# Mutating a minibinder against dipicolinate synthase

The target is dipicolinate synthase from Gammaproteobacteria.

Target sequence: MANPPTEELTILRWPEVSKRTGYKSKSHVEQLEKKGLFPPSVKIGSRAKGWVSVEITEWIQERIAESRGKMGDAA

Starting binder: QSAEELFVSLLRRFTAIMREFRERGASDRIIGEHGALHQEVIEAFFIEGTFSYERHLRELNDFARRARREMAQ

Modelled complex:
């Protein structure tokens, strides 16, 4: 593929999202989602909610970039 | 451009629009509509096999224009 995503497109369940993001409370993340501060969850068929893998990865990268930008601005 | 690349580019648009709308104080209804469109695109790509970049982008852009108009009042 000419320009593939950096990871496989898949639906992540809460344990993997918790591991990647460091958030321990699913309800806290659900509150962030309602405020537009976290990638929207999806419900696929009758299964429990999940998150698109690339959206979680990019959200994390964005949070890191924001943290580093704030540190740089303070200098 | 592969279907996967187009799908990812559309998801990035969803993210950028949500950031704009959050910063502009979008209502819960507008946030909910964004989520419903996002859900529809995800189902089309992963489950239904009906993902169409052109159609989904048009629907997203139409929604965003209406929401921006509402927030400008």
């Amino acid at each position: 593929m000419a320009n593939p995503p950096t990871e496989e497109l898949t639906i992540l369940r809460w344990p993997e999202v918790s591991k990647r993001t460091g958030y321990k409370s699913k309800s806290h993340v659900e509150q962030l989602e309602k405020k537009g501060l976290f990638p929207p969850s999806v419900k696929i068929g009758s299964r429990a909610k999940g998150w698109v893998s690339v959206e979680i990865t990019e959200w994390i990268q964005e949070r890191i970039a924001e943290s580093r930008g704030k540190m740089g601005d303070a200098a | 451009q592969s279907a996967e690349e187009l799908f990812v580019s559309l998801l990035r648009r969803f993210t950028a629009i949500m950031r704009e709308f959050r910063e502009r104080g979008a209502s819960d209804r507008i946030i909910g509509e964004h989520g419903a469109l996002h859900q529809e695109v995800i189902e089309a790509f992963f489950i239904e096999g009906t993902f169409s970049y052109e159609r989904h982008l048009r629907e997203l852009n139409d929604f965003a224009r209406r929401a921006r108009r509402e927030m400008a009042q």

All structures and outcomes here are computed predictions of the interface, and none is measured at the bench.

## 1. M18H/I42M

Binder M18, on helix 1, rests against target G36, while I42, on helix 2, contacts target V42 and V52. The M18H/I42M variant shows far poorer predicted binding than the starting design, which remains the incumbent.

No reliable bound arrangement emerges, so the new contacts are unknown. Either the polar histidine or the longer, unbranched methionine may disturb a close fit, but their effects cannot be separated.

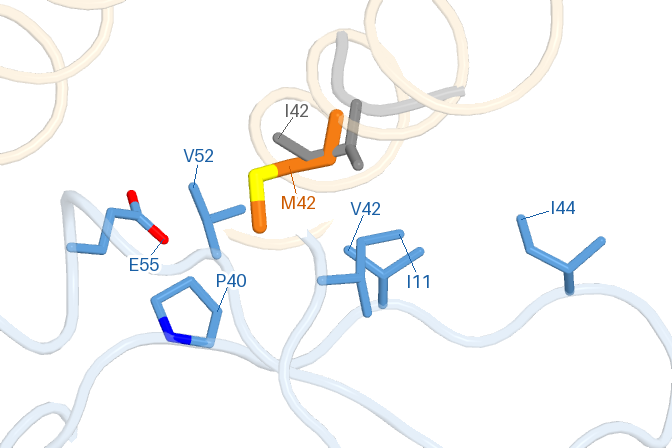
I42M near target P40, V42 and V52, with the old side chain gray, the new one orange and target residues blue. The close-ups each come from a single predicted structure, whose polar contacts are dashed; some don't hold up in repeat predictions, and the text doesn't count them.

## 2. Q39D

Binder Q39, on helix 2, lies against target V42 and hydrogen-bonds to the backbone of target K43. The Q39D variant probably binds less strongly, by the prediction, and is dropped.

D39 only grazes target S41 and V42. Binder I42 picks up target I44, but M18 and R22 lose target G36 and L37. A carboxylate may be costly to shield from water beside this strand.

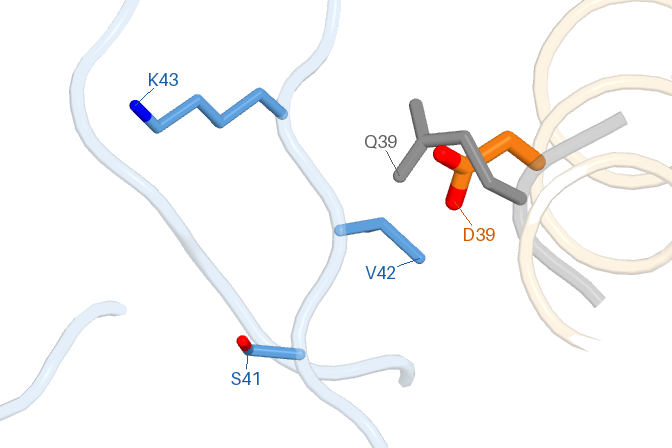
Q39D beside target S41, V42 and K43.

## 3. E5Q

Binder E5, early in helix 1, has no lasting contact with the target. The E5Q variant, set against the incumbent, is predicted to be a roughly equivalent binder and is not kept.

Q5 likewise stays clear, although binder R22 gains a contact with target G36. The charge at position 5 seems to matter little.

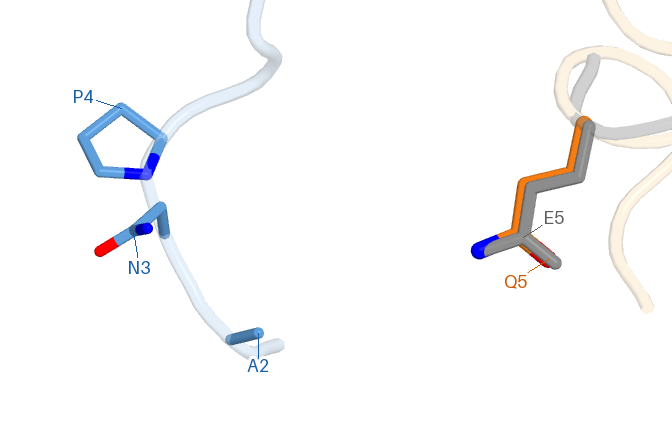
E5Q with target A2, N3 and P4.

## 4. Q39S

The incumbent still has Q39, with its packing against target V42 and hydrogen bond to the K43 backbone. The Q39S variant shows essentially unchanged predicted binding, and the incumbent stands.

S39 merely brushes target S41 and V42, much as aspartate does. The glutamine's hydrogen bond therefore looks dispensable, and the penalty for Q39D more likely comes from its charge.

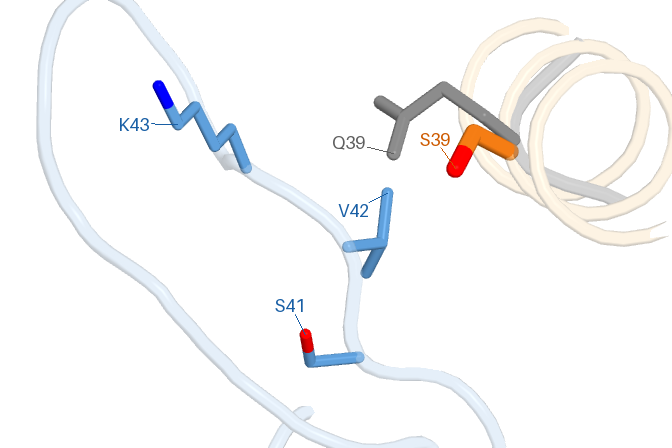
Q39S beside target S41, V42 and K43.

## 5. F45Q

Binder F45, on helix 2, leans on L9 in a target loop. The F45Q variant probably binds about as strongly in the model and is not adopted.

Q45 makes no persistent contact, and binder V8 and F46 lose target L9 and T10, respectively. Other binder residues still cover L9, which may make this ring redundant.

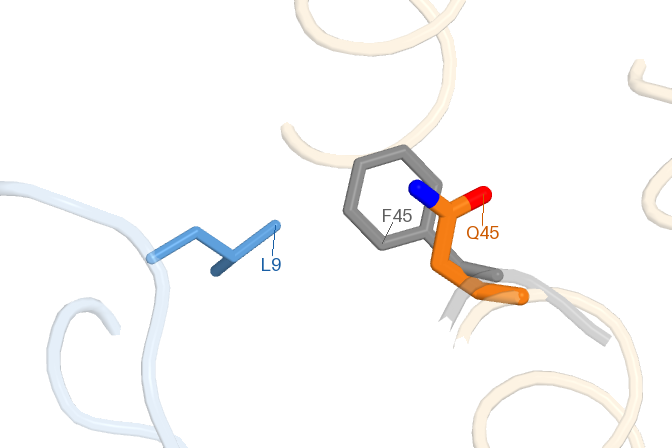
F45Q next to target L9.

## 6. F46H

The neighboring binder residue, F46, spans target L9, T10 and I11. The F46H variant, set against the incumbent, is a weaker predicted binder and is discarded.

H46 makes only glancing contact with target L9 and I11. Its smaller, more polar ring probably covers this hydrophobic loop poorly.

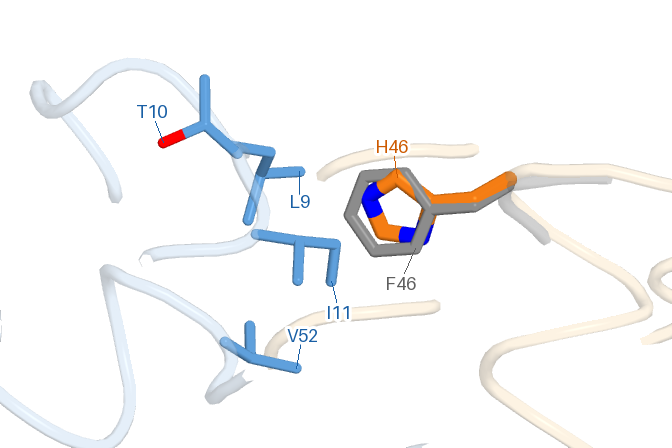
F46H among target L9, T10, I11 and V52.

## 7. V8W/H38N

Binder V8, on helix 1, touches target L9. H38, on helix 2, sits against target P40 and E55 and hydrogen-bonds to E55. The V8W/H38N variant shows much poorer modelled binding and is set aside.

W8 contacts target P5, V54 and E58 instead of L9, and N38 retains only P40. Binder L11 gains target V52, while Q39 leaves target V42 and moves its backbone hydrogen bond from K43 to S41. The bulky indole may shift the binder, or the lost E55 bond may be decisive; neither mutation is tested alone.

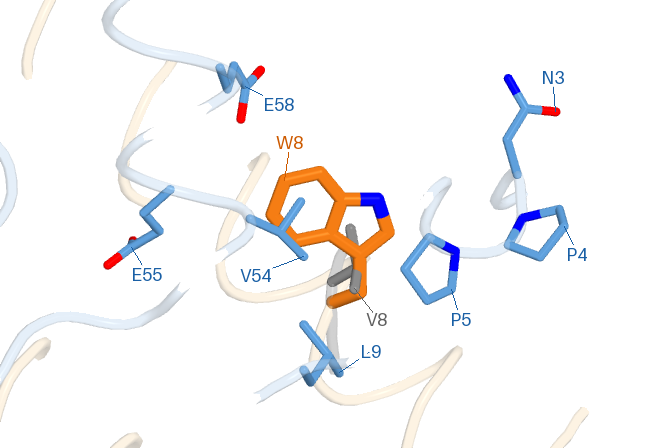
V8W with target P5, L9, V54 and E58.

## 8. L11R

Binder L11, on helix 1, lies against target E55. The L11R variant probably binds far less strongly, according to the prediction, so L11 stays.

The model cannot place this binder with confidence. Arginine might seem a natural partner for glutamate, but target V52 and V54 are also nearby, and the site may be too tight and nonpolar for a long, charged side chain.

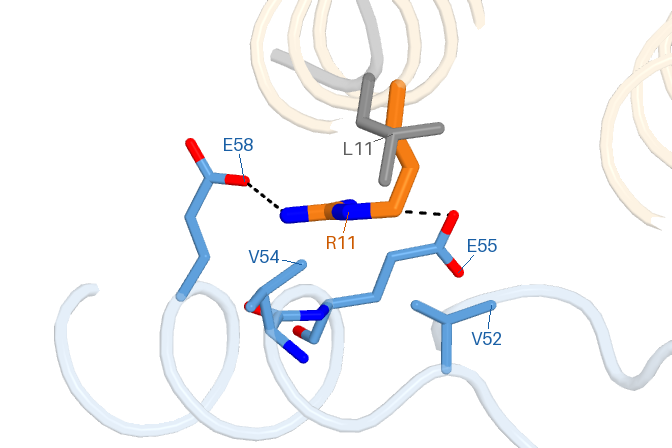
L11R near target V52, V54, E55 and E58.

## 9. R12K

Binder R12, on helix 1, both packs against target E58 and forms a salt bridge with it. The R12K variant, set against the incumbent, is computed to be a weaker binder and is dropped.

K12 preserves the salt bridge but not the packing. Charge alone seems insufficient, perhaps because arginine's flat guanidinium offers more surface and more ways to hydrogen-bond.

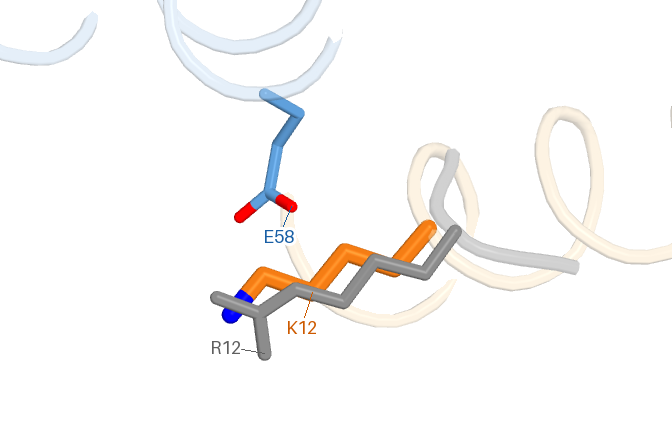
R12K opposite target E58.

## 10. I47F

Binder I47, at the end of helix 2, touches target I44. The I47F variant shows better predicted binding and becomes the incumbent.

F47 contacts target I11 instead. The larger ring plausibly extends the hydrophobic cover that binder F46 gives this loop.

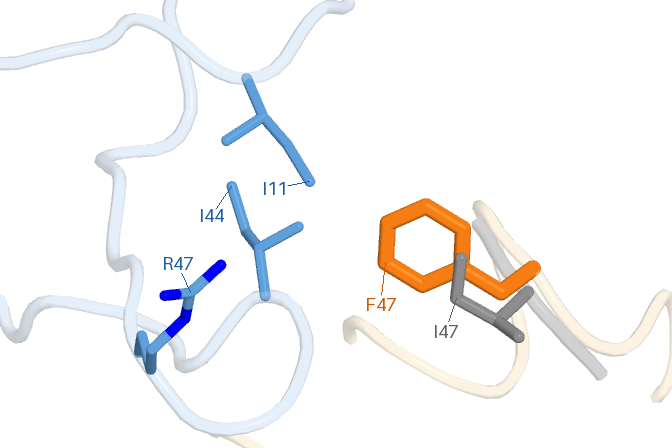
I47F with target I11, I44 and R47.

## 11. Q39A/E48R

In the new incumbent, binder Q39 touches target V42 and K43 and still bonds to the K43 backbone, while binder E48 has no stable target contact. The Q39A/E48R variant probably binds more strongly in the model, and both mutations carry forward.

A39 only skims target S41 and V42, and R48 finds no regular partner. Binder R12 and H38 lose their packing against target E58 and E55. These contacts do not explain the gain. A small side chain that favors a helix may help, as may the charge reversal, but neither can be credited alone.

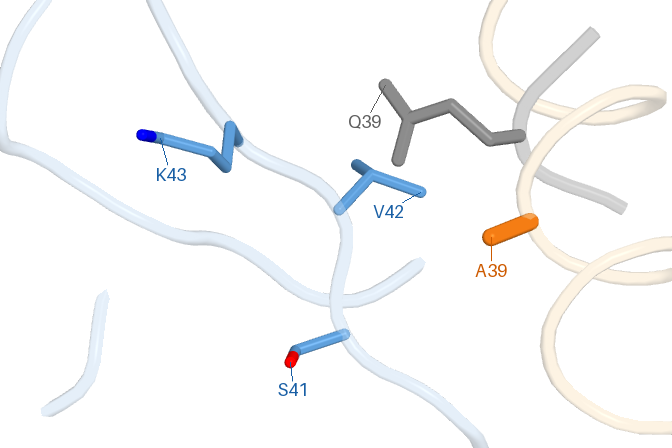
Q39A beside target S41, V42 and K43.

## 12. I31V

Binder I31, on helix 2, rests on target K35. The I31V variant, set against the incumbent, is expected to be about an equal binder and is not retained.

V31 keeps that contact, and binder L11 gains target V52. Isoleucine's extra carbon apparently adds little here.

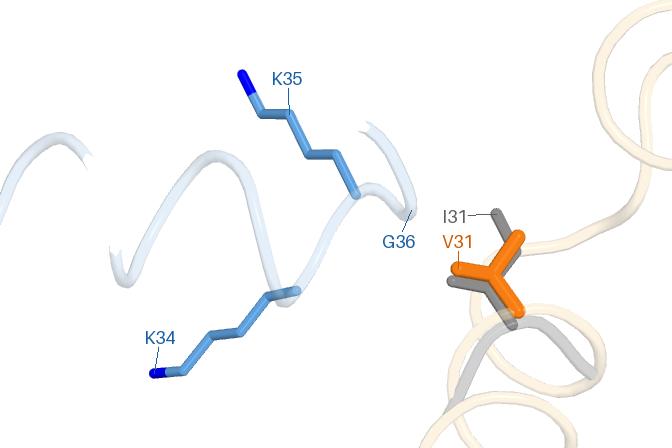
I31V near target K34, K35 and G36.

## 13. F46L

Binder F46 now contacts target V52 as well as L9, T10 and I11. The F46L variant shows poorer computed binding, so F46 stays.

L46 reaches only target I11, although binder R12 regains its packing against target E58. Together with F46H, this suggests that the site needs both the breadth and the nonpolar character of phenylalanine.

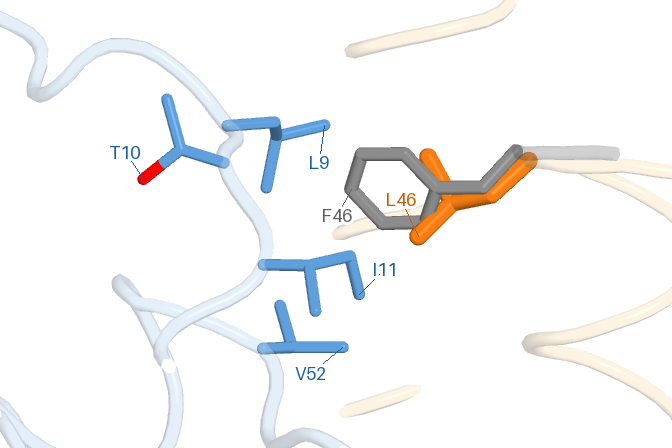
F46L among target L9, T10, I11 and V52.

## 14. R22E

Binder R22, on helix 1, hydrogen-bonds to the backbone of target K35 and lies across G36 and L37. The R22E variant probably binds much less strongly, as modelled, and is discarded.

E22 holds only target L37. Binder F46 loses target V52, while H38 packs against target E55 again. Arginine likely donates its hydrogen bond to a carbonyl exposed at the end of a target helix, where glutamate cannot donate and its negative charge is unfavorable.

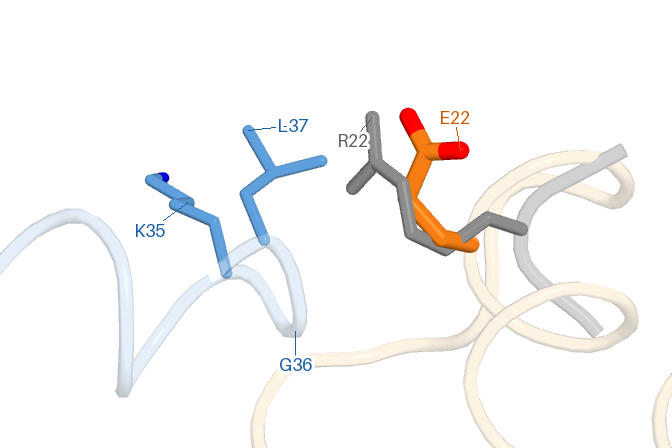
R22E with target K35, G36 and L37.

## 15. G35N

Binder G35, within helix 2, makes only faint contact with target P40. The G35N variant, set against the incumbent, is a stronger predicted binder and replaces it.

N35 settles against target P40 and hydrogen-bonds to the backbone of target E33. Asparagine appears to fill space that glycine leaves empty while supplying a donor for a carbonyl.

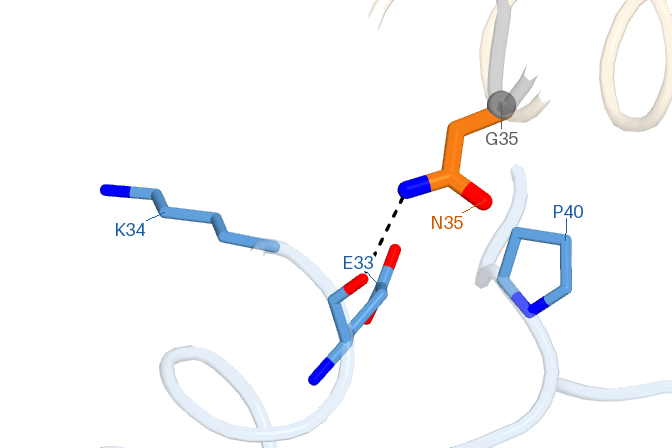
G35N near target E33, K34 and P40.

## 16. N35D

Binder N35 contributes packing against target P40 and a hydrogen bond to the E33 backbone. The N35D variant shows poorer predicted binding, and N35 stays.

D35 keeps P40 but loses the hydrogen bond. Binder R22 and I31 let go of target G36 and K35, while L11 and H38 gain packing against target V52 and E55. Since aspartate is nearly the same shape, the loss points to the missing amide donor or the added charge near target E33.

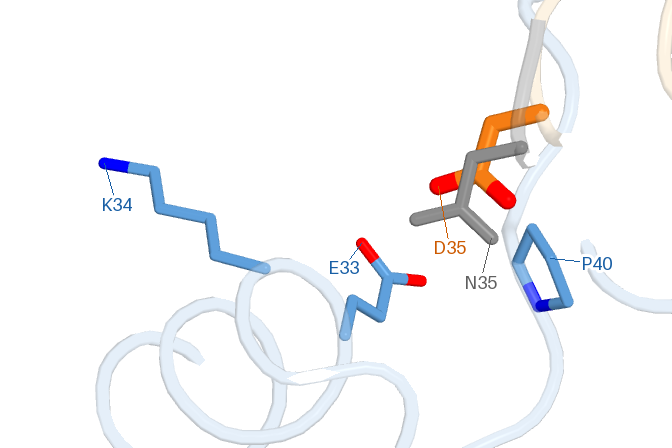
N35D near target E33, K34 and P40.

## What this target wants from a binder

The best design is candidate 15, which carries G35N/Q39A/I47F/E48R. Its interface is modelled with confidence, and it is predicted to bind far better than the starting design.

Final binder: QSAEELFVSLLRRFTAIMREFRERGASDRIIGEHNALHAEVIEAFFFRGTFSYERHLRELNDFARRARREMAQ

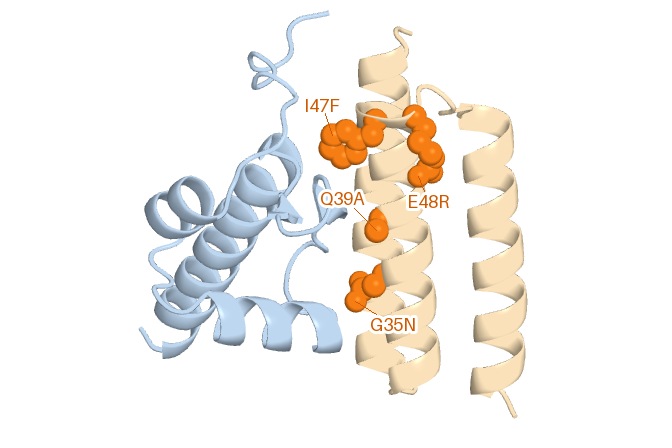
The final complex, with the target pale blue, the binder pale orange and the side chains that differ from the start as orange spheres.

The predictions favor broad hydrophobic cover for target L9 to I11 and V52. Binder F46 is central, with E4, F7, V8 and F45 around target L9, and I42 against target V42 and V52. Phenylalanine is also preferred to isoleucine at binder position 47, although its contact with target I11 is not evident in the final model.

Along the target backbone at E33 and K35, they favor hydrogen-bond donors, namely binder N35 and R22. On the acidic target helix, they favor arginine over lysine at binder position 12, facing E58, and leucine over arginine at position 11, against E55. The binder's H38 bond to target E55 and M18 contact with target G36 persist, though neither residue is mutated alone.

Binder position 39 tolerates a small, neutral side chain, and positions 5, 31 and 45 accept the substitutions tried. The changes to avoid, on these predictions, are acidic residues at binder positions 22, 35 and 39, a smaller or more polar residue at 46, arginine at 11, and the pairs M18H/I42M and V8W/H38N.